# Antibody Fv variants against a cyanobacterial RNA-binding S4 domain-containing protein

Target sequence: MGLCFPIFLEEKASDNMIKLDQFLKFVGIAPSGGQAKLMIIDGNVKVNGTVETRRGRKLQTTDTVTVDGRTFVVGDVI

Starting Fv: VH: QVQLQESGPGLVKPSQTLSLTCSFSGFSLSTLGVGVGWIRQPSGKGLEWLAHIGHDDMTSYNPSLKSRLTISKDTSKNQVSLKITSVTAADTAVYFCARLDGKSESFDSWGQGTLVTVSS VL: DIQMTQSTSSLSASVGDRVTITCRASQSIEDDLNWYQQKPGKAVKLLIYWASRLQSGVPSRFSGSGSGTDYTLTISSLQQEDFATYFCQQSWDEPWTFGQGTKLEIK

Structure prediction before any mutation:
């Protein structure tokens, strides 16, 4: 994980929750925000087992994200 | 045929609470990914995002006004409300409500706006 | 906060002209850039979302381009009804912020 990821998460920690497209970039599934948006809009991402097409979906630490056959618990990785 | 309409008091005295209501039709806040937001525009000036609320009750506030803002919804009435406490002359503006599309994160349908003047 | 700058506050043009309006973000916004049109007495209208996607019902003479920090709105052949104020807005990070607007006026 690069230094950019920790700095990005620090700015989001107190008042703003991470958005789904930001999360995909953070965990390295998407190389850019543009690619993250495409994956979400195309229906390739699930939140809590349900396809989520809203790229700005705010994530809680108890949420799960499933993409590329992998499932992340948000609180475990941020 | 999405429509939104703002209603407000027109005139508010300094230090009072400004209450605004957005009444809308042609969509529902129970629809996945849909939200409603508030944007204001002082006379002859630019647009300022204030707040929005989503179908899932997630709220977002402009931090420059956060302590003074409350957004709420009544899904059964197709209404969203905004309150701004402790108003000053700086809060004089046209207030718009608009539908938020969660896919694009854009305001894809707007009301006509309602003028609110803060004056003694 | 991400500042959005529209370097030109007003532009004069004639019907039939090609017009370009620019918008610069203070940091990369990952193509989360929207363009809006405002006319006096009318509801604000979304033209372009996600930097380059044309909103349904918007004439094809409108187009958006750019990436990173630098974005443009282009009107390929200006029509009488296009005289308005145009705002860019970023939705990458909160607070969501607008440019100060570019007023397009009849020459």
């Amino acid at each position: 994980m690069g230094l950019c990821f920790p700095i990005f998460l620090e700015e989001k920690a107190s008042d703003n929750m991470i958005k789904l497209d930001q999360f995909l970039k953070f965990v390295g599934i998407a190389p850019s925000g543009g690619q993250a948006k495409l994956m979400i809009i195309d229906g390739n991402v699930k939140v809590n087992g349900t396809v989520e097409t809203r790229r700005g979906r705010k994530l809680q630490t108890t949420d799960t994200v499933t993409v590329d056959g992998r499932t992340f618990v948000v609180g475990d990785v941020i | 045929q999405v429509q939104l309409q703002e209603s407000g008091p027109g005139l508010v005295k300094p230090s009072q609470t400004l209450s605004l209501t957005c009444s809308f039709s042609g969509f529902s806040l129970s629809t996945l990914g849909v939200g409603v937001g508030w944007i204001r525009q002082p006379s002859g000036k630019g647009l300022e995002w204030l707040a929005h609320i989503g179908h899932d009750d997630m709220t977002s506030y402009n931090p420059s006004l956060k302590s003074r803002l409350t957004i709420s919804k009544d899904t059964s009435k197709n209404q969203v409300s905004l309150k701004i406490t402790s108003v000053t002359a700086a809060d004089t503006a046209v207030y718009f409500c608009a539908r938020l599309d969660g896919k694009s994160e854009s305001f894809d349908s707007w009301g006509q706006g309602t003028l609110v003047t803060v004056s003694s | 906060d991400i500042q959005m700058t529209q370097s030109t506050s007003s532009l004069s043009a004639s019907v039939g002209d090609r017009v370009t309006i620019t918008c610069r973000a203070s940091q990369s916004i990952e193509d989360d850039l929207n363009w809006y049109q405002q006319k006096p007495g009318k509801a604000v209208k979304l033209l372009i979302y996600w930097a380059s996607r044309l909103q349904s019902g918007v004439p094809s003479r409108f187009s958006g381009s750019g990436s990173g920090t630098d974005y443009t709105l282009t009107i390929s052949s200006l029509q009488q009804e296009d005289f308005a104020t145009y705002f860019c807005q970023q939705s990458w990070d909160e607070p969501w912020t607008f440019g100060q607007g570019t007023k397009l006026e009849i020459k």

The site on this Cyanophyceae protein combines helical residues G33, G34, K37 and I41 with loop residues K19, T50 and E52 through K58, including R54, R55 and R57. Numbering is sequential along each chain and follows no antibody scheme. All structures and binding effects here are computed, and none is measured at the bench.

## Round 1: heavy-chain K103W

With heavy-chain K103W, the Fv is predicted to bind worse than the start. This CDR-H3 replacement trades a flexible cation for a bulky aromatic ring. Neither version docks reliably, so contacts cannot explain the difference.

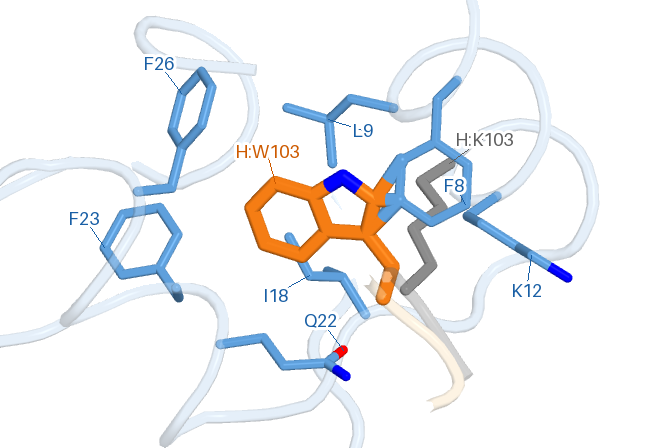
Heavy-chain K103W near target Q22, F23 and F26, with the old binder laid onto the new pose (old side chain gray, new orange, target residues blue). Throughout, dashed lines are the polar contacts of just the one model drawn; the text counts only contacts that most of the models share.

## Round 2: light-chain D32K

Light-chain D32K is also predicted to bind worse than the start. Reversing this CDR-L1 charge leaves the pose uncertain, with no dependable contacts to interpret. The start remains the best design so far.

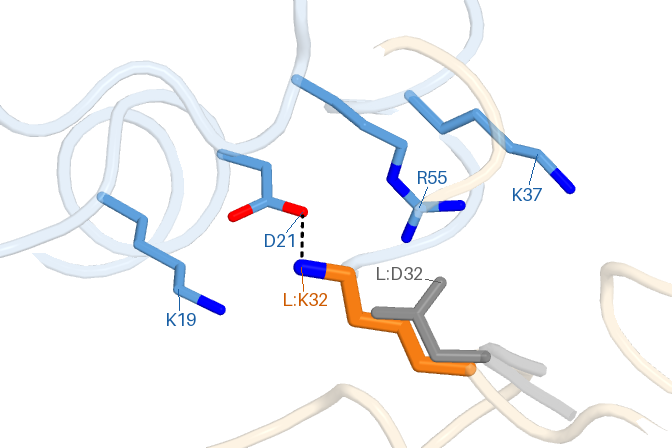
Light-chain D32K with target K19, D21, K37 and R55.

## Round 3: light-chain D32I and W92F

Together, light-chain D32I and W92F are predicted to bind far better, and both are carried forward. The Fv now settles into a defined pose. Light-chain I32 rests against target K37 and R55, while F92 in CDR-L3 makes backbone hydrogen bonds with target K19 and R55. Isoleucine plausibly suits the hydrocarbon stems of lysine and arginine, though this round cannot divide the credit.

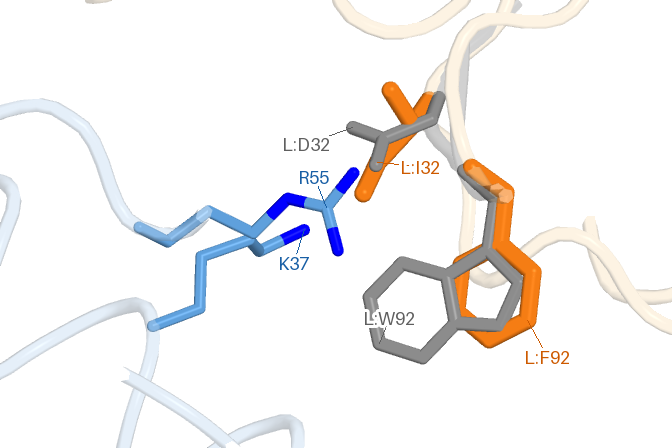
Light-chain D32I and W92F beside target K37 and R55, with the old binder laid onto the new pose.

## Round 4: heavy-chain G102D, light-chain F92L

Heavy-chain G102D with light-chain F92L is predicted to bind worse than the round 3 design. In CDR-H3, D102 meets target R54 more fully than glycine does, but light-chain L92 only grazes target K19 and R55. The pose shifts, breaking hydrogen bonds from heavy-chain S60 to target K58 and from heavy-chain K103 to the target I41 backbone. These losses may outweigh the added contact.

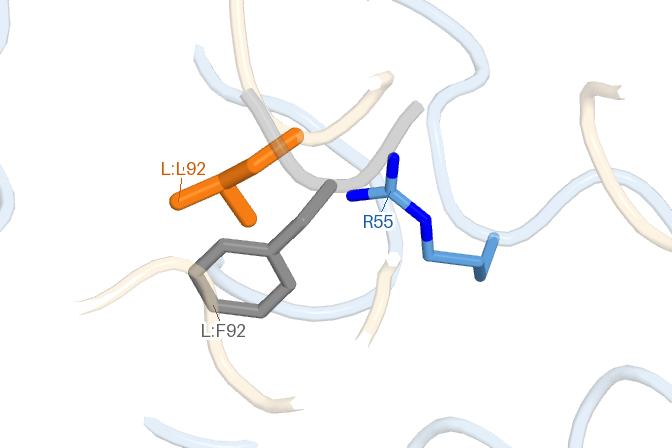
Light-chain F92L beside target R55.

## Round 5: heavy-chain T59K and K103E

The variant carrying heavy-chain T59K and K103E is predicted to bind better and becomes the best design so far. In CDR-H2, K59 forms a backbone hydrogen bond with target K58, which threonine only brushes. Heavy-chain E103 still lies against target I41 and T53 but loses lysine's hydrogen bond to the I41 backbone. Heavy-chain M58 moves from target M17 to R57. The new bond may help, as may an acid near this basic site, but neither replacement is tested alone.

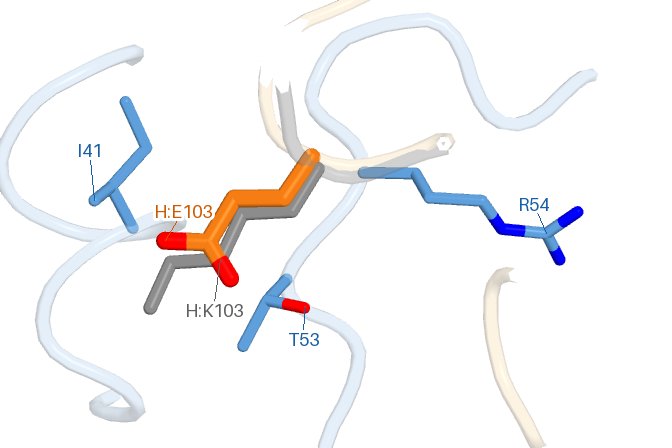
Heavy-chain K103E with target I41, T53 and R54.

## Round 6: heavy-chain K59W, light-chain F92Y

Combining heavy-chain K59W with light-chain F92Y gives a design predicted to bind far worse. Light-chain Y92 keeps the backbone bonds of F92, whereas heavy-chain W59 leaves target K58 for A13 and S14. The Fv shifts, and although light-chain E30 gains contact with target G33 and G34, heavy-chain D56 loses its salt bridge to target R54. Heavy-chain M58 and E103 also part from target R57 and I41, respectively. This disruption probably explains the drop.

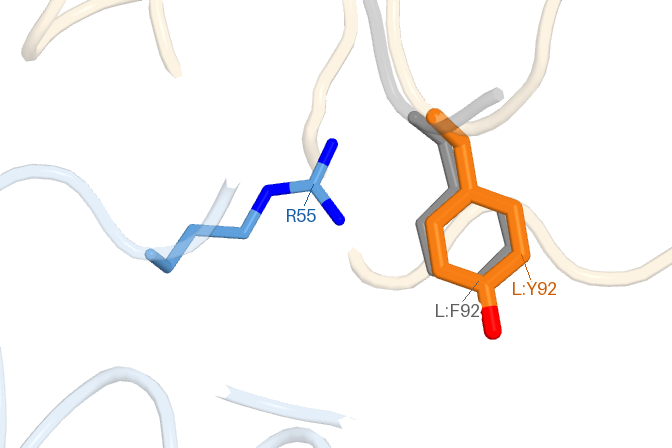
Light-chain F92Y beside target R55.

## Round 7: heavy-chain D56Y and G102W

With heavy-chain D56Y and G102W, predicted binding is far worse. The variant has no reliable placement on the target. Tyrosine removes the CDR-H2 charge that pairs with target R54, and tryptophan adds bulk where glycine just skims that same arginine. Either change could unsettle the complex.

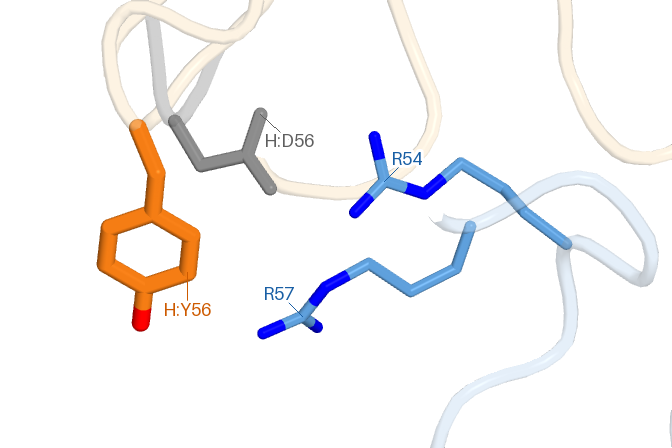
Heavy-chain D56Y near target R54 and R57, with the variant laid onto the earlier design's pose.

## Round 8: heavy-chain H55P, light-chain E30M

Heavy-chain H55P plus light-chain E30M is predicted to bind far worse. Both original residues make only glancing contact, H55 with target R54 and E30 with target G33, G34 and K37, yet the docking becomes uncertain. Proline may distort CDR-H2, or the lost acid may weaken attraction to the site. The contacts do not settle it.

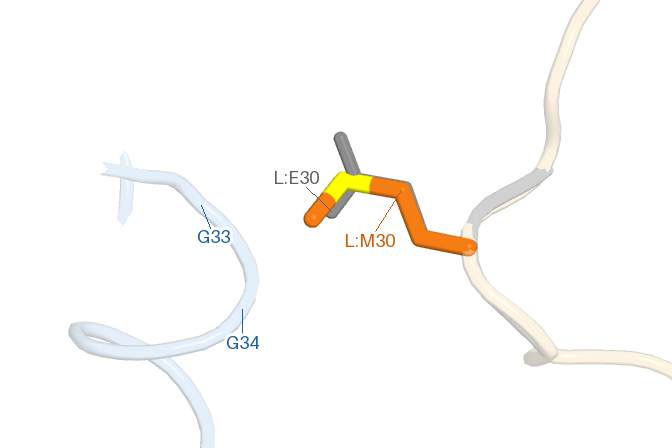
Light-chain E30M near target G33 and G34, with the variant laid onto the earlier design's pose.

## Round 9: heavy-chain E103D, light-chain F92L

The pairing of heavy-chain E103D and light-chain F92L is predicted to bind far worse. Light-chain L92 retains the backbone bonds to target K19 and R55. Heavy-chain D103 hydrogen-bonds to target T53 but gives up glutamate's packing against I41 and T53. Since the charge is unchanged, the shorter reach is a plausible cause.

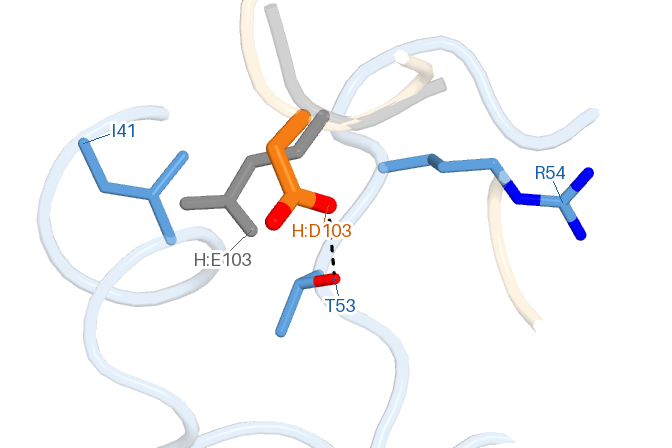
Heavy-chain E103D with target I41, T53 and R54.

## Round 10: heavy-chain E105T

Heavy-chain E105T alone is predicted to bind far worse. This CDR-H3 glutamate forms a salt bridge with target R55, which a short, neutral threonine cannot reproduce. The variant lacks a trustworthy pose, suggesting that the charge pair anchors the interface.

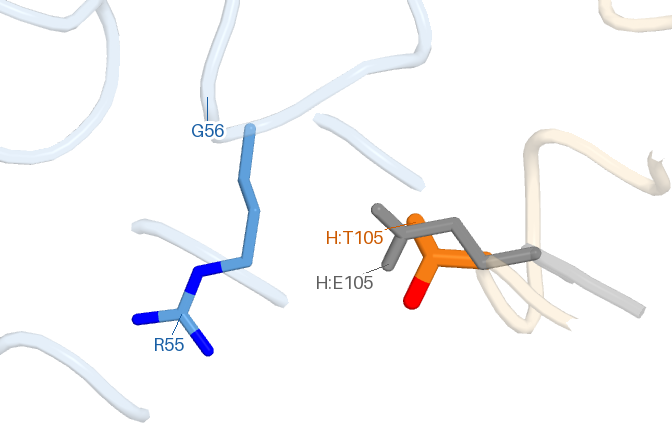
Heavy-chain E105T with target R55 and G56.

## Round 11: light-chain I32D and F92W

Light-chain I32D and F92W restore the starting light chain, and the result is predicted to bind far worse. D32 forms salt bridges with target K37 and R55 but sits near the like charge of target D21. W92 keeps a backbone bond to target K19, exchanges R55 for Q22 as a partner, and leans on Q22 and G33. In the shifted pose, CDR-H3 gains polar contacts, while light-chain S91 and D93 lose their links to target R55 and K19, respectively.

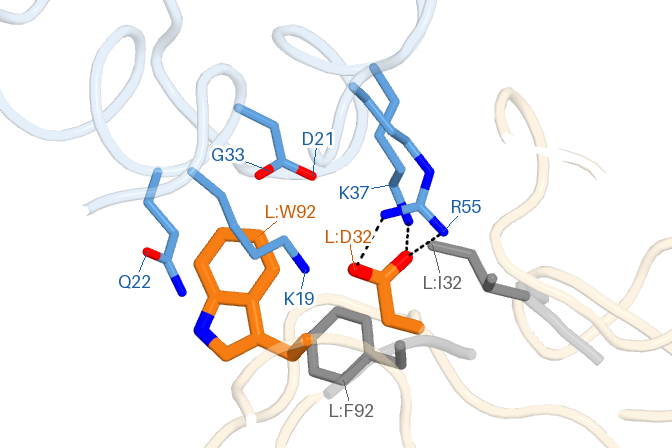
Light-chain I32D and F92W with target K19, D21, Q22, G33, K37 and R55.

## Round 12: light-chain I32D

On its own, light-chain I32D is still predicted to bind far worse. Nonpolar contact with target K37 and R55 gives way to salt bridges, again close to target D21. Light-chain S91 and F92 lose their backbone bonds to target R55, and light-chain D93 loses its bridge to target K19. Repulsion from D21 may contribute, but lysine also fares poorly in round 2, so a nonpolar side chain seems to suit this position better than either charge.

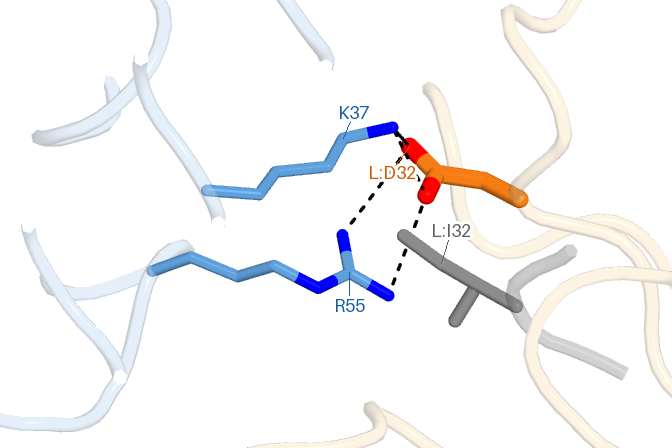
Light-chain I32D with target K37 and R55.

## Round 13: heavy-chain G54Y

Heavy-chain G54Y is predicted to bind better than the round 5 design and is carried forward. Glycine at this CDR-H2 position has no consistent target contact, whereas tyrosine lies against target R54. Aromatic rings pair well with arginine's flat guanidinium group and its stem, so the added surface likely explains the gain.

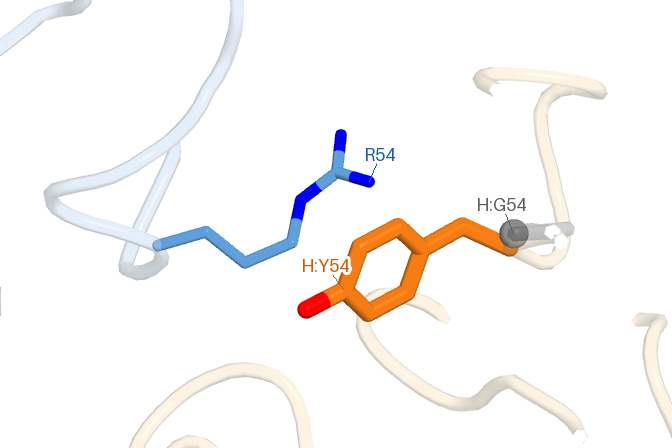
Heavy-chain G54Y beside target R54.

## Round 14: light-chain E30R

With light-chain E30R, the Fv is predicted to bind worse than the best design so far. Arginine keeps glutamate's faint contact with target G33 and K37 and drops that with G34. So small a change explains little, though a positive charge may be unwelcome near this basic surface.

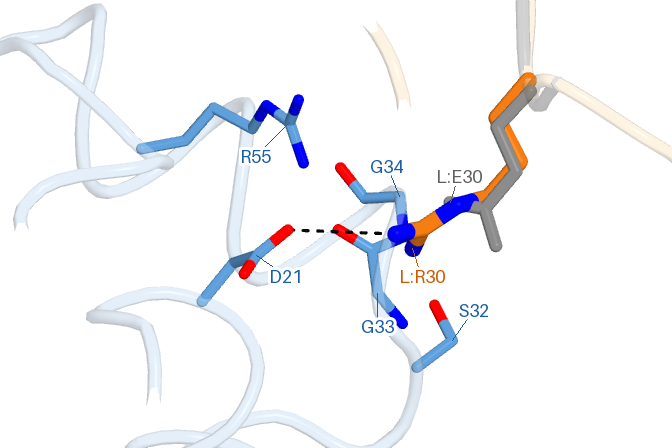
Light-chain E30R with target D21, S32, G33, G34 and R55.

## Round 15: light-chain F92L

Light-chain F92L is predicted to bind about as well as the best design so far, and F92 stays. Leucine preserves the backbone hydrogen bonds to target K19 and R55, so the ring appears dispensable. This points toward heavy-chain G102D and E103D as the costly replacements in rounds 4 and 9, although those backgrounds differ.

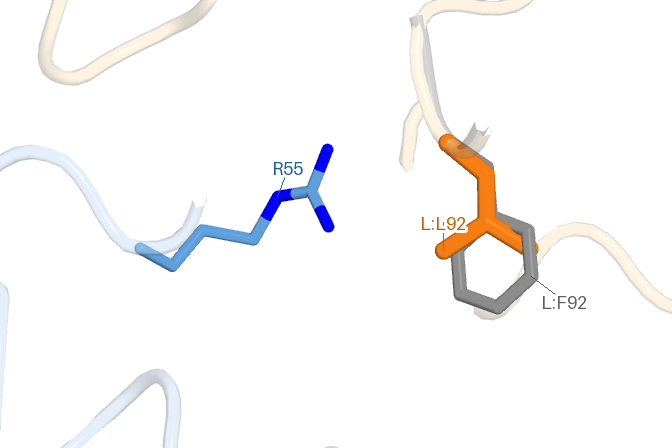
Light-chain F92L beside target R55.

## Round 16: heavy-chain G33L

Heavy-chain G33L yields a design predicted to bind far worse. In CDR-H1, leucine presses against target R54, which glycine hardly reaches, while heavy-chain E103 loses contact with target I41. The added bulk may displace CDR-H3, or CDR-H1 may need glycine's backbone flexibility.

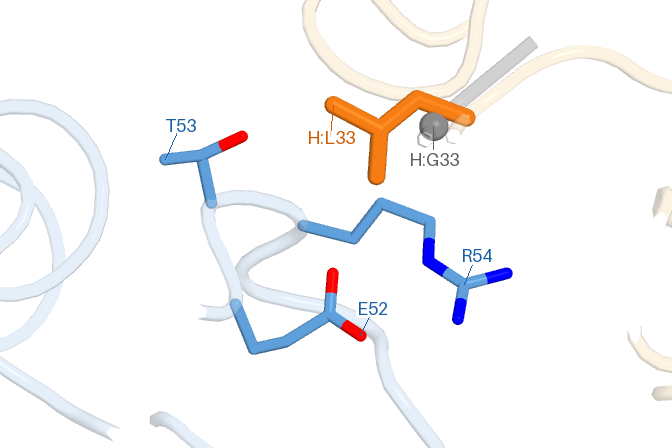
Heavy-chain G33L with target E52, T53 and R54.

## The final design

The best design overall comes from round 13: VH: QVQLQESGPGLVKPSQTLSLTCSFSGFSLSTLGVGVGWIRQPSGKGLEWLAHIYHDDMKSYNPSLKSRLTISKDTSKNQVSLKITSVTAADTAVYFCARLDGESESFDSWGQGTLVTVSS VL: DIQMTQSTSSLSASVGDRVTITCRASQSIEDILNWYQQKPGKAVKLLIYWASRLQSGVPSRFSGSGSGTDYTLTISSLQQEDFATYFCQQSFDEPWTFGQGTKLEIK

It carries heavy-chain G54Y, T59K and K103E with light-chain D32I and W92F. It is predicted to bind far better than the start, through a confidently modelled interface.

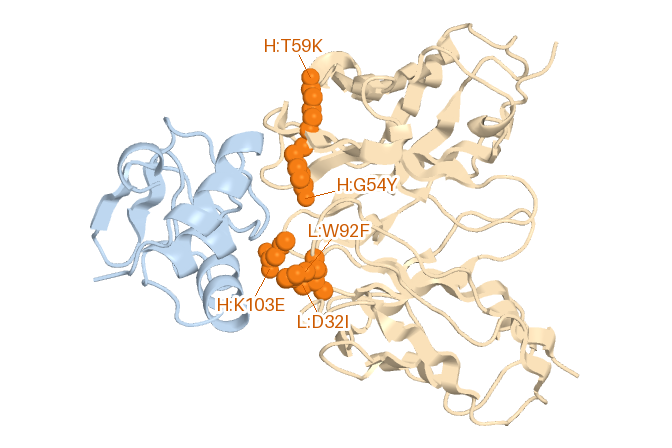
The final complex, with the target pale blue, the binder pale orange and side chains that differ from the start as orange spheres.

## What this target wants from a binder

The predictions favor surrounding the target's basic residues with both acids and nonpolar surface. Target R55 appears central, taking a salt bridge from heavy-chain E105, packing from light-chain I32, and backbone bonds from light-chain S91 and F92, where leucine serves about as well as phenylalanine. Target R54 similarly takes an acid at heavy-chain 56 and an aromatic ring at heavy-chain 54.

Around these, light-chain D93 and E94 pair with target K19 and K58, respectively. Heavy-chain M58 covers target R57 and K58, and heavy-chain K59 and S60 hydrogen-bond with K58. Target I41 meets light-chain W50 and heavy-chain E103, where glutamate's length seems useful. None of these supporting residues is tested in isolation.

The predictions disfavor either charge at light-chain 32, arginine at light-chain 30, leucine at heavy-chain 33 and loss of the acid at heavy-chain 105. Larger residues at heavy-chain 102 and the heavy-chain replacements H55P, D56Y and K59W are also suspect, though seen only in pairs. In these models, a new contact seldom pays if it costs established ones elsewhere.